Substitutions in a minibinder for a C. elegans neurotrophic factor homolog

The target is the mesencephalic astrocyte-derived neurotrophic factor homolog of Caenorhabditis elegans.

Target sequence: AAPQCEVCKKVLDDVMAKVPAGDKSKPDAIGKVIREHCETTRNKENKFCFYIGALPESATSIMNEVTKPLSWSMPTEKVCLEKLKGKDAQICELKYDKPLDWKTIDLKKMRVKELKNILGEWGEVCKGCTEKAELIKRIEELKPKYVKEEL

Starting binder sequence: GIPALAIEIKQAMRRIKELGFAAEEMDDEKFMKVERIVKRAFKRAAREMERGPKDEAEARAILRRARRSEREIRRIMNA

Computed backbone of the complex, before any changes:
Amino acid sequence: AAPQCEVCKKVLDDVMAKVPAGDKSKPDAIGKVIREHCETTRNKENKFCFYIGALPESATSIMNEVTKPLSWSMPTEKVCLEKLKGKDAQICELKYDKPLDWKTIDLKKMRVKELKNILGEWGEVCKGCTEKAELIKRIEELKPKYVKEEL
Amino acid sequence: GIPALAIEIKQAMRRIKELGFAAEEMDDEKFMKVERIVKRAFKRAAREMERGPKDEAEARAILRRARRSEREIRRIMNA
């Protein structure tokens, strides 16, 4: 079974790897890296960013509950489980989707949200798409770029 | 006052976003309808709050529109 708070841990690990060594004890510096990192997130990681208040559209912020324990060198898993889970249960309920098996999937049978997730994971958009078929066409066009055929 | 109304507006917009997340688990028809409403509501609210309400009446109008959007989304999801 996937560990609790897997998205939280992954995002905070990525953030702390980006924080310069001299800034790792500074909550404000960590917060800046979180906000910058969150600007490029998609799907579940973007939801995590929304819940902690790191996005402009977030209504409330618990960023201090994230940055302070990180600035104390608390391990990211512990921050997630001991400091954040109790503040908003949704944070630790986020889970990554299963990897797709491109050899067996049928895009026509997938839900629209699942198709949008594929594009999101690639960092791509479907400009002007209003129908499922348009999403499928866009994915098929991009598939050679992101899905490597096994040799 | 305006500050309290701004808090209520932000809270309504957070609920709208959360409903949009919940709609992702629903069938395509409901999801697409909800996603459209969520996007429109956030685009409008962002413009209105950036400009800032001139008075309490404007802030209340913004809140009413956000709450109307929330109700429509819930109606679609419960259909």
């Amino acid at each position: 079974a996937a560990p609790q708070c897997e998205v939280c841990k992954k995002v905070l690990d990525d953030v702390m790897a980006k924080v310069p060594a001299g800034d790792k004890s500074k909550p404000d510096a960590i917060g800046k890296v979180i906000r910058e990192h969150c600007e490029t997130t998609r799907n579940k990681e973007n939801k995590f960013c929304f819940y902690i208040g790191a996005l402009p559209e977030s209504a409330t912020s618990i960023m201090n509950e994230v940055t302070k324990p990180l600035s104390w060198s608390m391990p990211t898993e512990k921050v997630c489980l001991e400091k954040l889970k109790g503040k908003d249960a949704q944070i630790c309920e986020l889970k990554y989707d299963k990897p797709l098996d491109w050899k067996t999937i049928d895009l026509k049978k997938m839900r629209v949200k699942e198709l949008k997730n594929i594009l999101g994971e690639w960092g791509e958009v479907c400009k002007g798409c209003t129908e499922k078929a348009e999403l499928i066409k866009r994915i098929e066009e991009l598939k050679p770029k992101y899905v490597k055929e096994e040799l | 006052g305006i500050p309290a109304l701004a808090i209520e507006i932000k809270q309504a917009m957070r609920r709208i976003k959360e409903l949009g997340f919940a709609a992702e688990e629903m069938d395509d028809e409901k999801f697409m309808k909800v996603e459209r409403i969520v996007k429109r509501a956030f685009k409008r609210a962002a413009r209105e709050m950036e400009r800032g309400p001139k008075d309490e009446a404007e802030a209340r109008a913004i809140l009413r529109r956000a709450r109307r959007s929330e109700r429509e989304i819930r109606r679609i999801m419960n259909a």

All structures and binding outcomes here are computed predictions, and none has been measured in an experiment.

1. The starting design is our incumbent, and its Lys10 rests against the target's Ala59. If we adopt Lys10Leu, is it worth keeping? Not especially; predicted binding barely changes, and the incumbent stays. Leucine only grazes target Pro56, Glu57 and Ala59, which suggests that the lysine's packing contributes little.

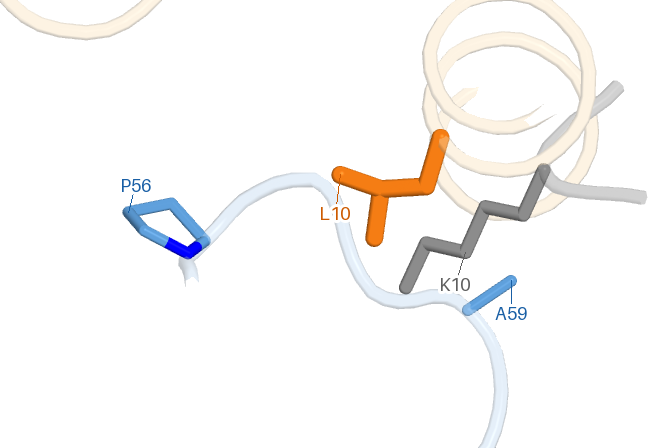
Lys10Leu beside target Pro56 and Ala59, with the old side chain gray, the new one orange and target residues blue. In every panel, a dashed line is a polar contact in that particular model; the text follows the consensus of the predictions, so the two can differ.

2. Phe21, on the binder's first helix, lies against the target's helical residues Lys47, Phe50 and Tyr51. Would you call Phe21Trp a gain or a loss? A loss, by the prediction, so phenylalanine stays. Tryptophan keeps the same partners, but binder Arg14 leaves target Phe50, and binder Met26 loses its backbone hydrogen bond to target Arg111. Although other contacts form, the larger ring may unsettle the fit in this particular sequence.

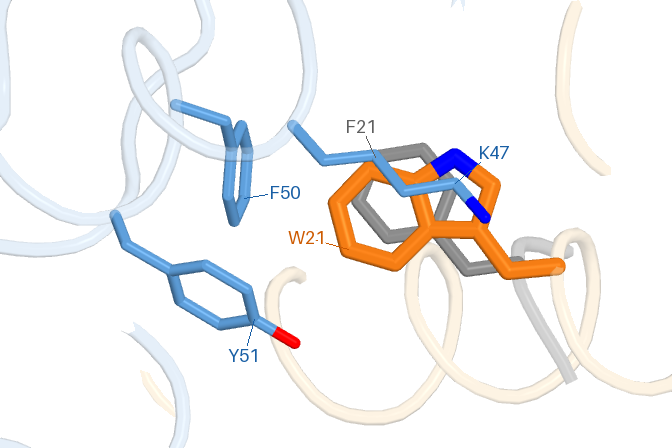
Phe21Trp with target Lys47, Phe50 and Tyr51.

3. Asp28, on the binder's second helix, touches target Arg111 and Val112, hydrogen-bonds to the Val112 backbone and forms a salt bridge with target Lys132. Should Asp28Tyr count as a gain-of-binding variant? No, predicted binding falls sharply, and we keep aspartate. The variant cannot be placed on the target with confidence, so its contacts are uncertain. A bulky, neutral ring probably cannot stand in for a small carboxylate at this positively charged site.

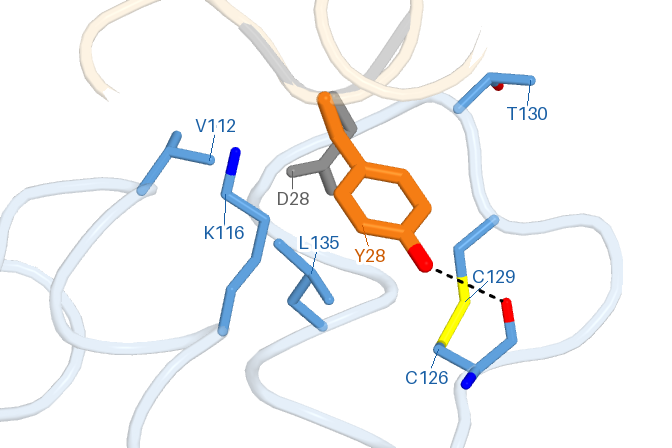
Asp28Tyr, with the old binder overlaid on the new pose, near target Val112, Lys116, Thr130 and Leu135.

4. Binder Glu18 hydrogen-bonds to target Gln90, and binder Phe21 meets target Lys47, Phe50 and Tyr51, while binder Gln11 and Arg40 have no steady partner. Should the combination of Gln11Met, Glu18Val, Phe21Ile and Arg40Lys be avoided? Not necessarily; it is predicted to be neutral, though it is not carried forward. Valine settles against target Phe50, and isoleucine retains target Lys47 and Phe50 without Tyr51. Methionine brushes target Ala59, and lysine remains unengaged. New hydrophobic packing may offset the losses, but the effects cannot be separated.

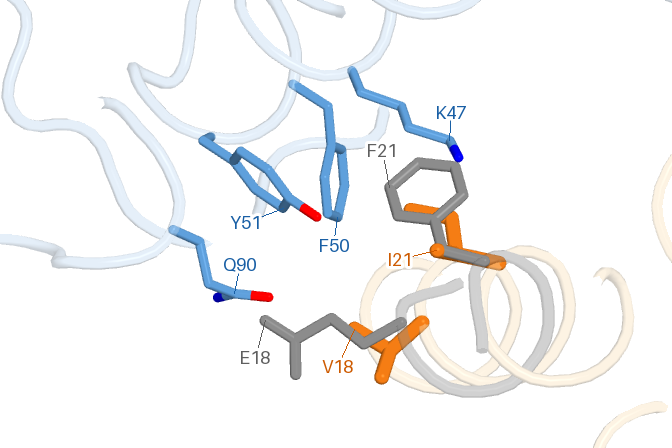
Phe21Ile and Glu18Val with target Lys47, Phe50, Tyr51 and Gln90.

5. Binder Arg14 lies across target Phe50 and Ala59 and pairs with target Asp88. If our budget covers only improvements, does Arg14His qualify? It doesn't; modelled binding is flat, and the incumbent stands. Histidine touches target Phe50, Ser58 and Ala59 and hydrogen-bonds to the Ala59 backbone, apparently an even trade for the salt bridge.

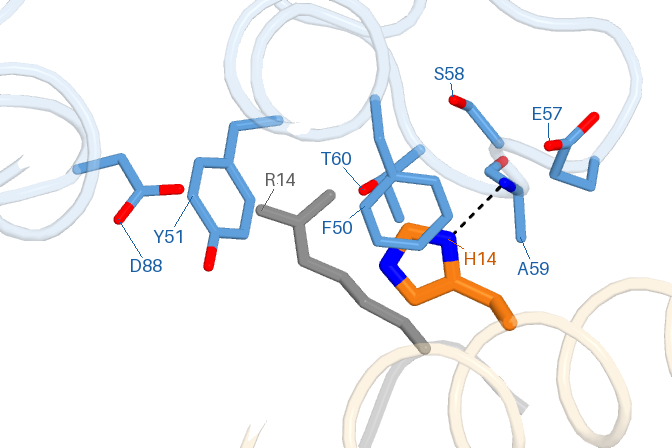
Arg14His among target residues including Phe50, Ser58, Ala59 and Asp88.

6. Binder Glu25 makes only glancing contact with target Arg111. We need a design at least as good as the incumbent, so does Glu25Asp clear that bar? Yes, it matches the incumbent in predicted binding, without replacing it. Aspartate is just as loosely engaged with that arginine, so the acid's length probably matters little here.

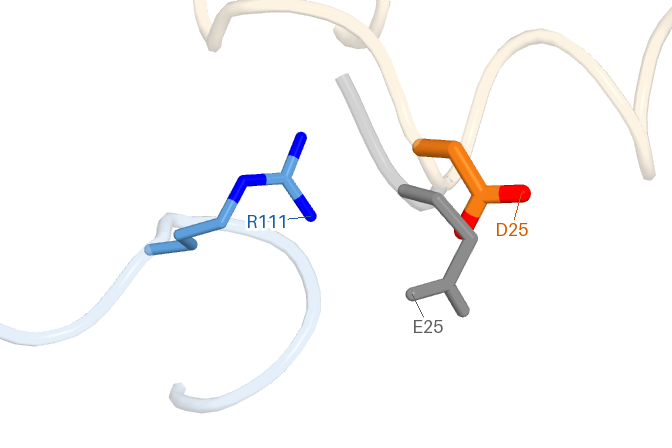
Glu25Asp beside target Arg111.

7. Binder Arg14 still contacts target Phe50, Ala59 and Asp88, while binder Ala46 has no steady partner. Are Arg14His and Ala46Arg worth keeping together? Yes, predicted binding improves slightly, and this becomes the incumbent. Histidine sits against target Phe50 and Ala59 and again bonds to the Ala59 backbone, while binder Lys10 gains hydrogen bonds to the backbone of target Pro56 and Ser58. Since Arg14His alone is neutral, Ala46Arg seems to tip the balance. The new arginine makes no steady contact, however, so how it helps is unclear.

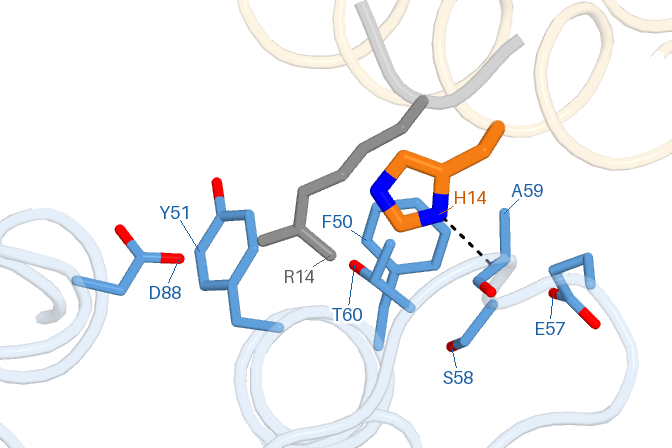
Arg14His with target Phe50, Tyr51, Asp88 and the loop from Glu57 to Thr60.

8. Binder Asp28 still engages target Arg111, Lys132 and the Val112 backbone. In your view, is Asp28Glu a gain or a loss? A large predicted loss, so aspartate stays. Glutamate keeps these interactions, but binder Phe31 and Met32 part from target Lys116 and Val112 respectively, and binder Lys10 loses its bond to target Pro56. The acid's own contacts do not explain the drop; perhaps accommodating an extra methylene shifts the rest of the binder.

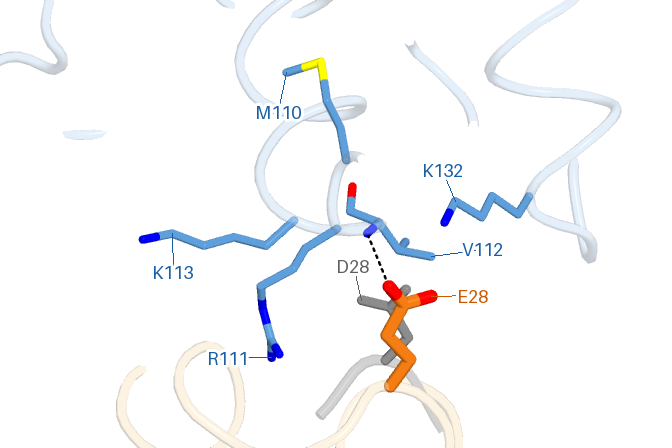
Asp28Glu with target Met110, Arg111, Val112, Lys113 and Lys132.

9. Binder Lys10 now touches target Ala59 and hydrogen-bonds to the backbone of target Pro56 and Ser58. Should Lys10Arg be considered a gain-of-binding variant? No, the computed effect is neutral, and the incumbent remains. Arginine keeps the bond to target Pro56 and leans on Ser58 and Ala59. Either long, positive side chain seems to suit this loop.

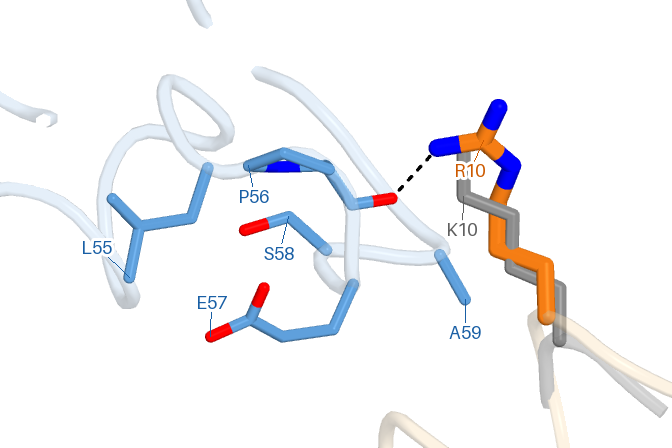
Lys10Arg along the target loop from Leu55 to Ala59.

10. Binder Gln11 skims target Ala59, while binder Lys17 rests on target Phe50 and pairs with Glu57. Should we avoid Gln11Ser with Lys17Trp? Not necessarily; expected binding is about the same, so the incumbent holds. Serine also skims target Ala59. Tryptophan covers target Phe50 and Glu57 without the salt bridge, and binder Lys10 loses its hydrogen bonds to the loop. Packing by the broad ring may compensate for the missing polar contacts.

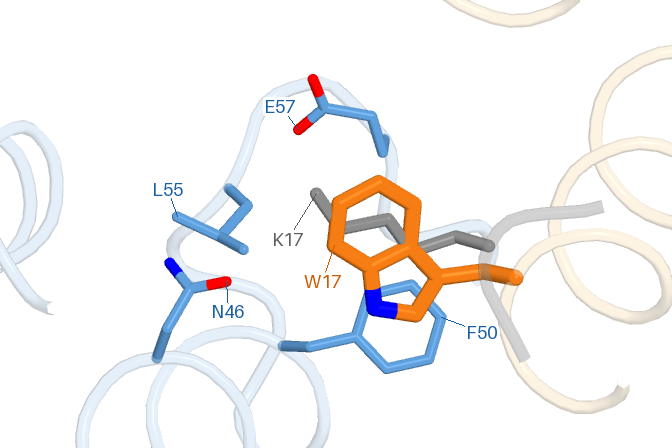
Lys17Trp with target Asn46, Phe50, Leu55 and Glu57.

11. Binder His14 engages target Phe50 and Ala59, and binder Phe31 nestles against target Val112, Lys113 and Lys116. Binder Phe42 touches target Glu57, and binder Arg36 has no steady partner. With money only for improvements, does the set His14Val, Phe31Ser, Arg36Tyr and Phe42Lys qualify? It doesn't; predicted binding drops steeply, and none is kept. Valine retains only packing against target Ala59, and serine exchanges the aromatic packing for a hydrogen bond to target Lys116. Tyrosine grazes target Thr130, while lysine adds a salt bridge with target Glu57. Lost contacts at binder positions 14 and 31 are a plausible cause, but no single substitution can be blamed.

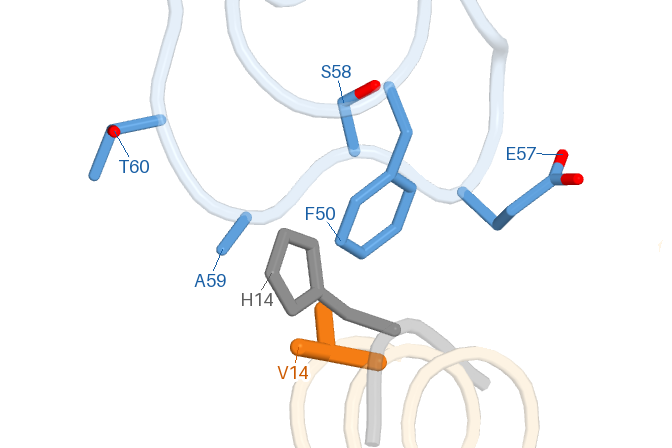
His14Val with target Phe50, Glu57, Ser58, Ala59 and Thr60.

12. Binder Lys10 contacts target Pro56, Ser58 and Ala59, and binder Glu35 both packs and pairs with target Lys116. Binder Asp27 and Glu50 lack steady partners. Does a variant with Lys10Arg, Asp27Pro, Glu35Asp and Glu50Ala at least equal the incumbent? Yes, it slightly surpasses it in predicted binding, and all four substitutions carry forward. Arginine lies along target Glu57, Ser58 and Ala59, aspartate preserves the salt bridge, proline brushes target Arg111, and alanine stays unengaged. Binder Asp28 also gains a salt bridge with target Arg111. Proline might steady the loop just before that aspartate, but its effect is not isolated.

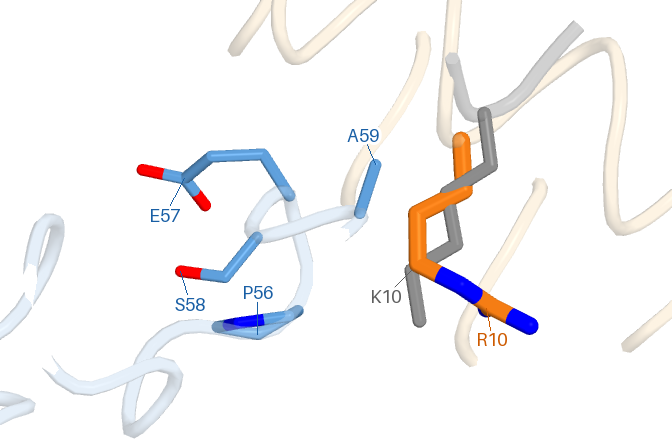
Lys10Arg with target Pro56, Glu57, Ser58 and Ala59.

13. Binder Arg10 lines the target loop from Glu57 to Ala59, and binder Lys17 engages target Asn46, Phe50 and Glu57. Binder Phe21 meets target Lys47, Phe50 and Tyr51, while binder Pro27 grazes target Arg111. Would Arg10Tyr, Lys17Met, Phe21Trp and Pro27Gln be worth adopting together? Not especially; modelled binding hardly moves, and the incumbent stays. Tyrosine rests on target Pro56 and Glu57, and methionine on target Phe50 and Leu55. Tryptophan and glutamine keep their predecessors' partners. Phe21Trp alone is unfavorable in trial 2, so its cost may depend on the surrounding sequence or be offset here.

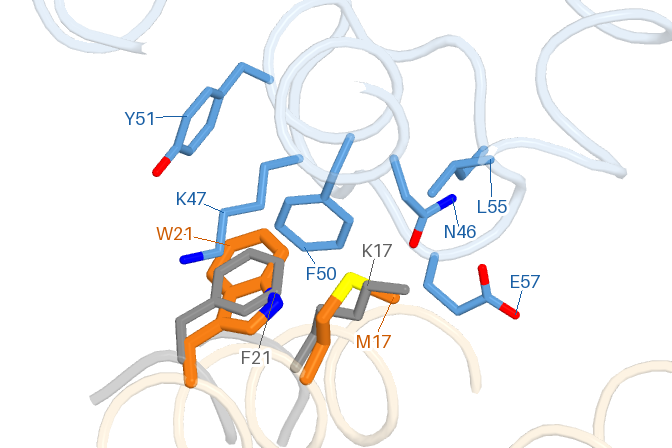
Lys17Met and Phe21Trp with target Asn46, Lys47, Phe50, Tyr51, Leu55 and Glu57.

14. Phe42, on the binder's second helix, presses against target Glu57. Is Phe42Leu a gain or a loss? A gain, by the prediction, and it becomes the incumbent. Leucine scarcely reaches that glutamate, and binder Arg10 loses contact with it. However, binder Met13 now touches target Glu57, binder His14 forms a backbone-to-backbone hydrogen bond with it, and binder Arg46 meets target Pro56. Removing the ring probably lets the target loop settle closer to the binder.

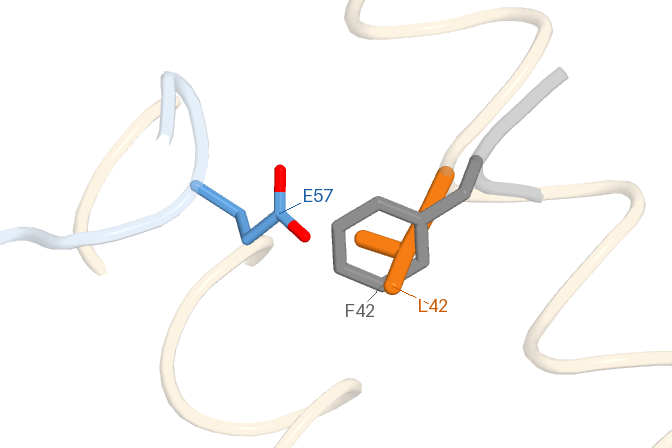
Phe42Leu beside target Glu57.

The best design overall is that of trial 14, which is predicted to bind far better than the start and has a confidently modelled interface. It carries Lys10Arg, Arg14His, Asp27Pro, Glu35Asp, Phe42Leu, Ala46Arg and Glu50Ala.

Final binder sequence: GIPALAIEIRQAMHRIKELGFAAEEMPDEKFMKVDRIVKRALKRARREMARGPKDEAEARAILRRARRSEREIRRIMNA

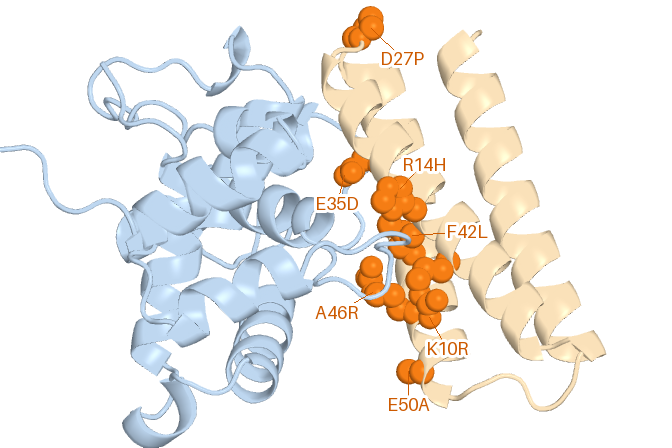
The whole final complex, with the target pale blue, the binder pale orange and side chains that differ from the start as orange spheres.

What, then, does this target want? Around its Phe50 and its loop from Pro56 to Ala59, the predictions favor close packing combined with hydrogen bonds to the backbone. The binder supplies these through Met13, His14, Lys17 and Phe21, with its Arg46 pairing with target Glu57. Leucine is preferred to phenylalanine at binder position 42, while positions 10, 11, 17 and 25 appear to tolerate the alternatives tried.

At the target's basic patch, from Arg111 to Lys116 together with Lys132, the predictions favor acids beside hydrophobic side chains. Above all they favor aspartate at binder position 28, accompanied by Glu24, an acid at 35, and packing from Phe31 and Met32. They argue against glutamate or tyrosine at 28, against tryptophan at 21 as a lone change to the starting design, and, with less certainty about the cause, against shrinking positions 14 and 31 together.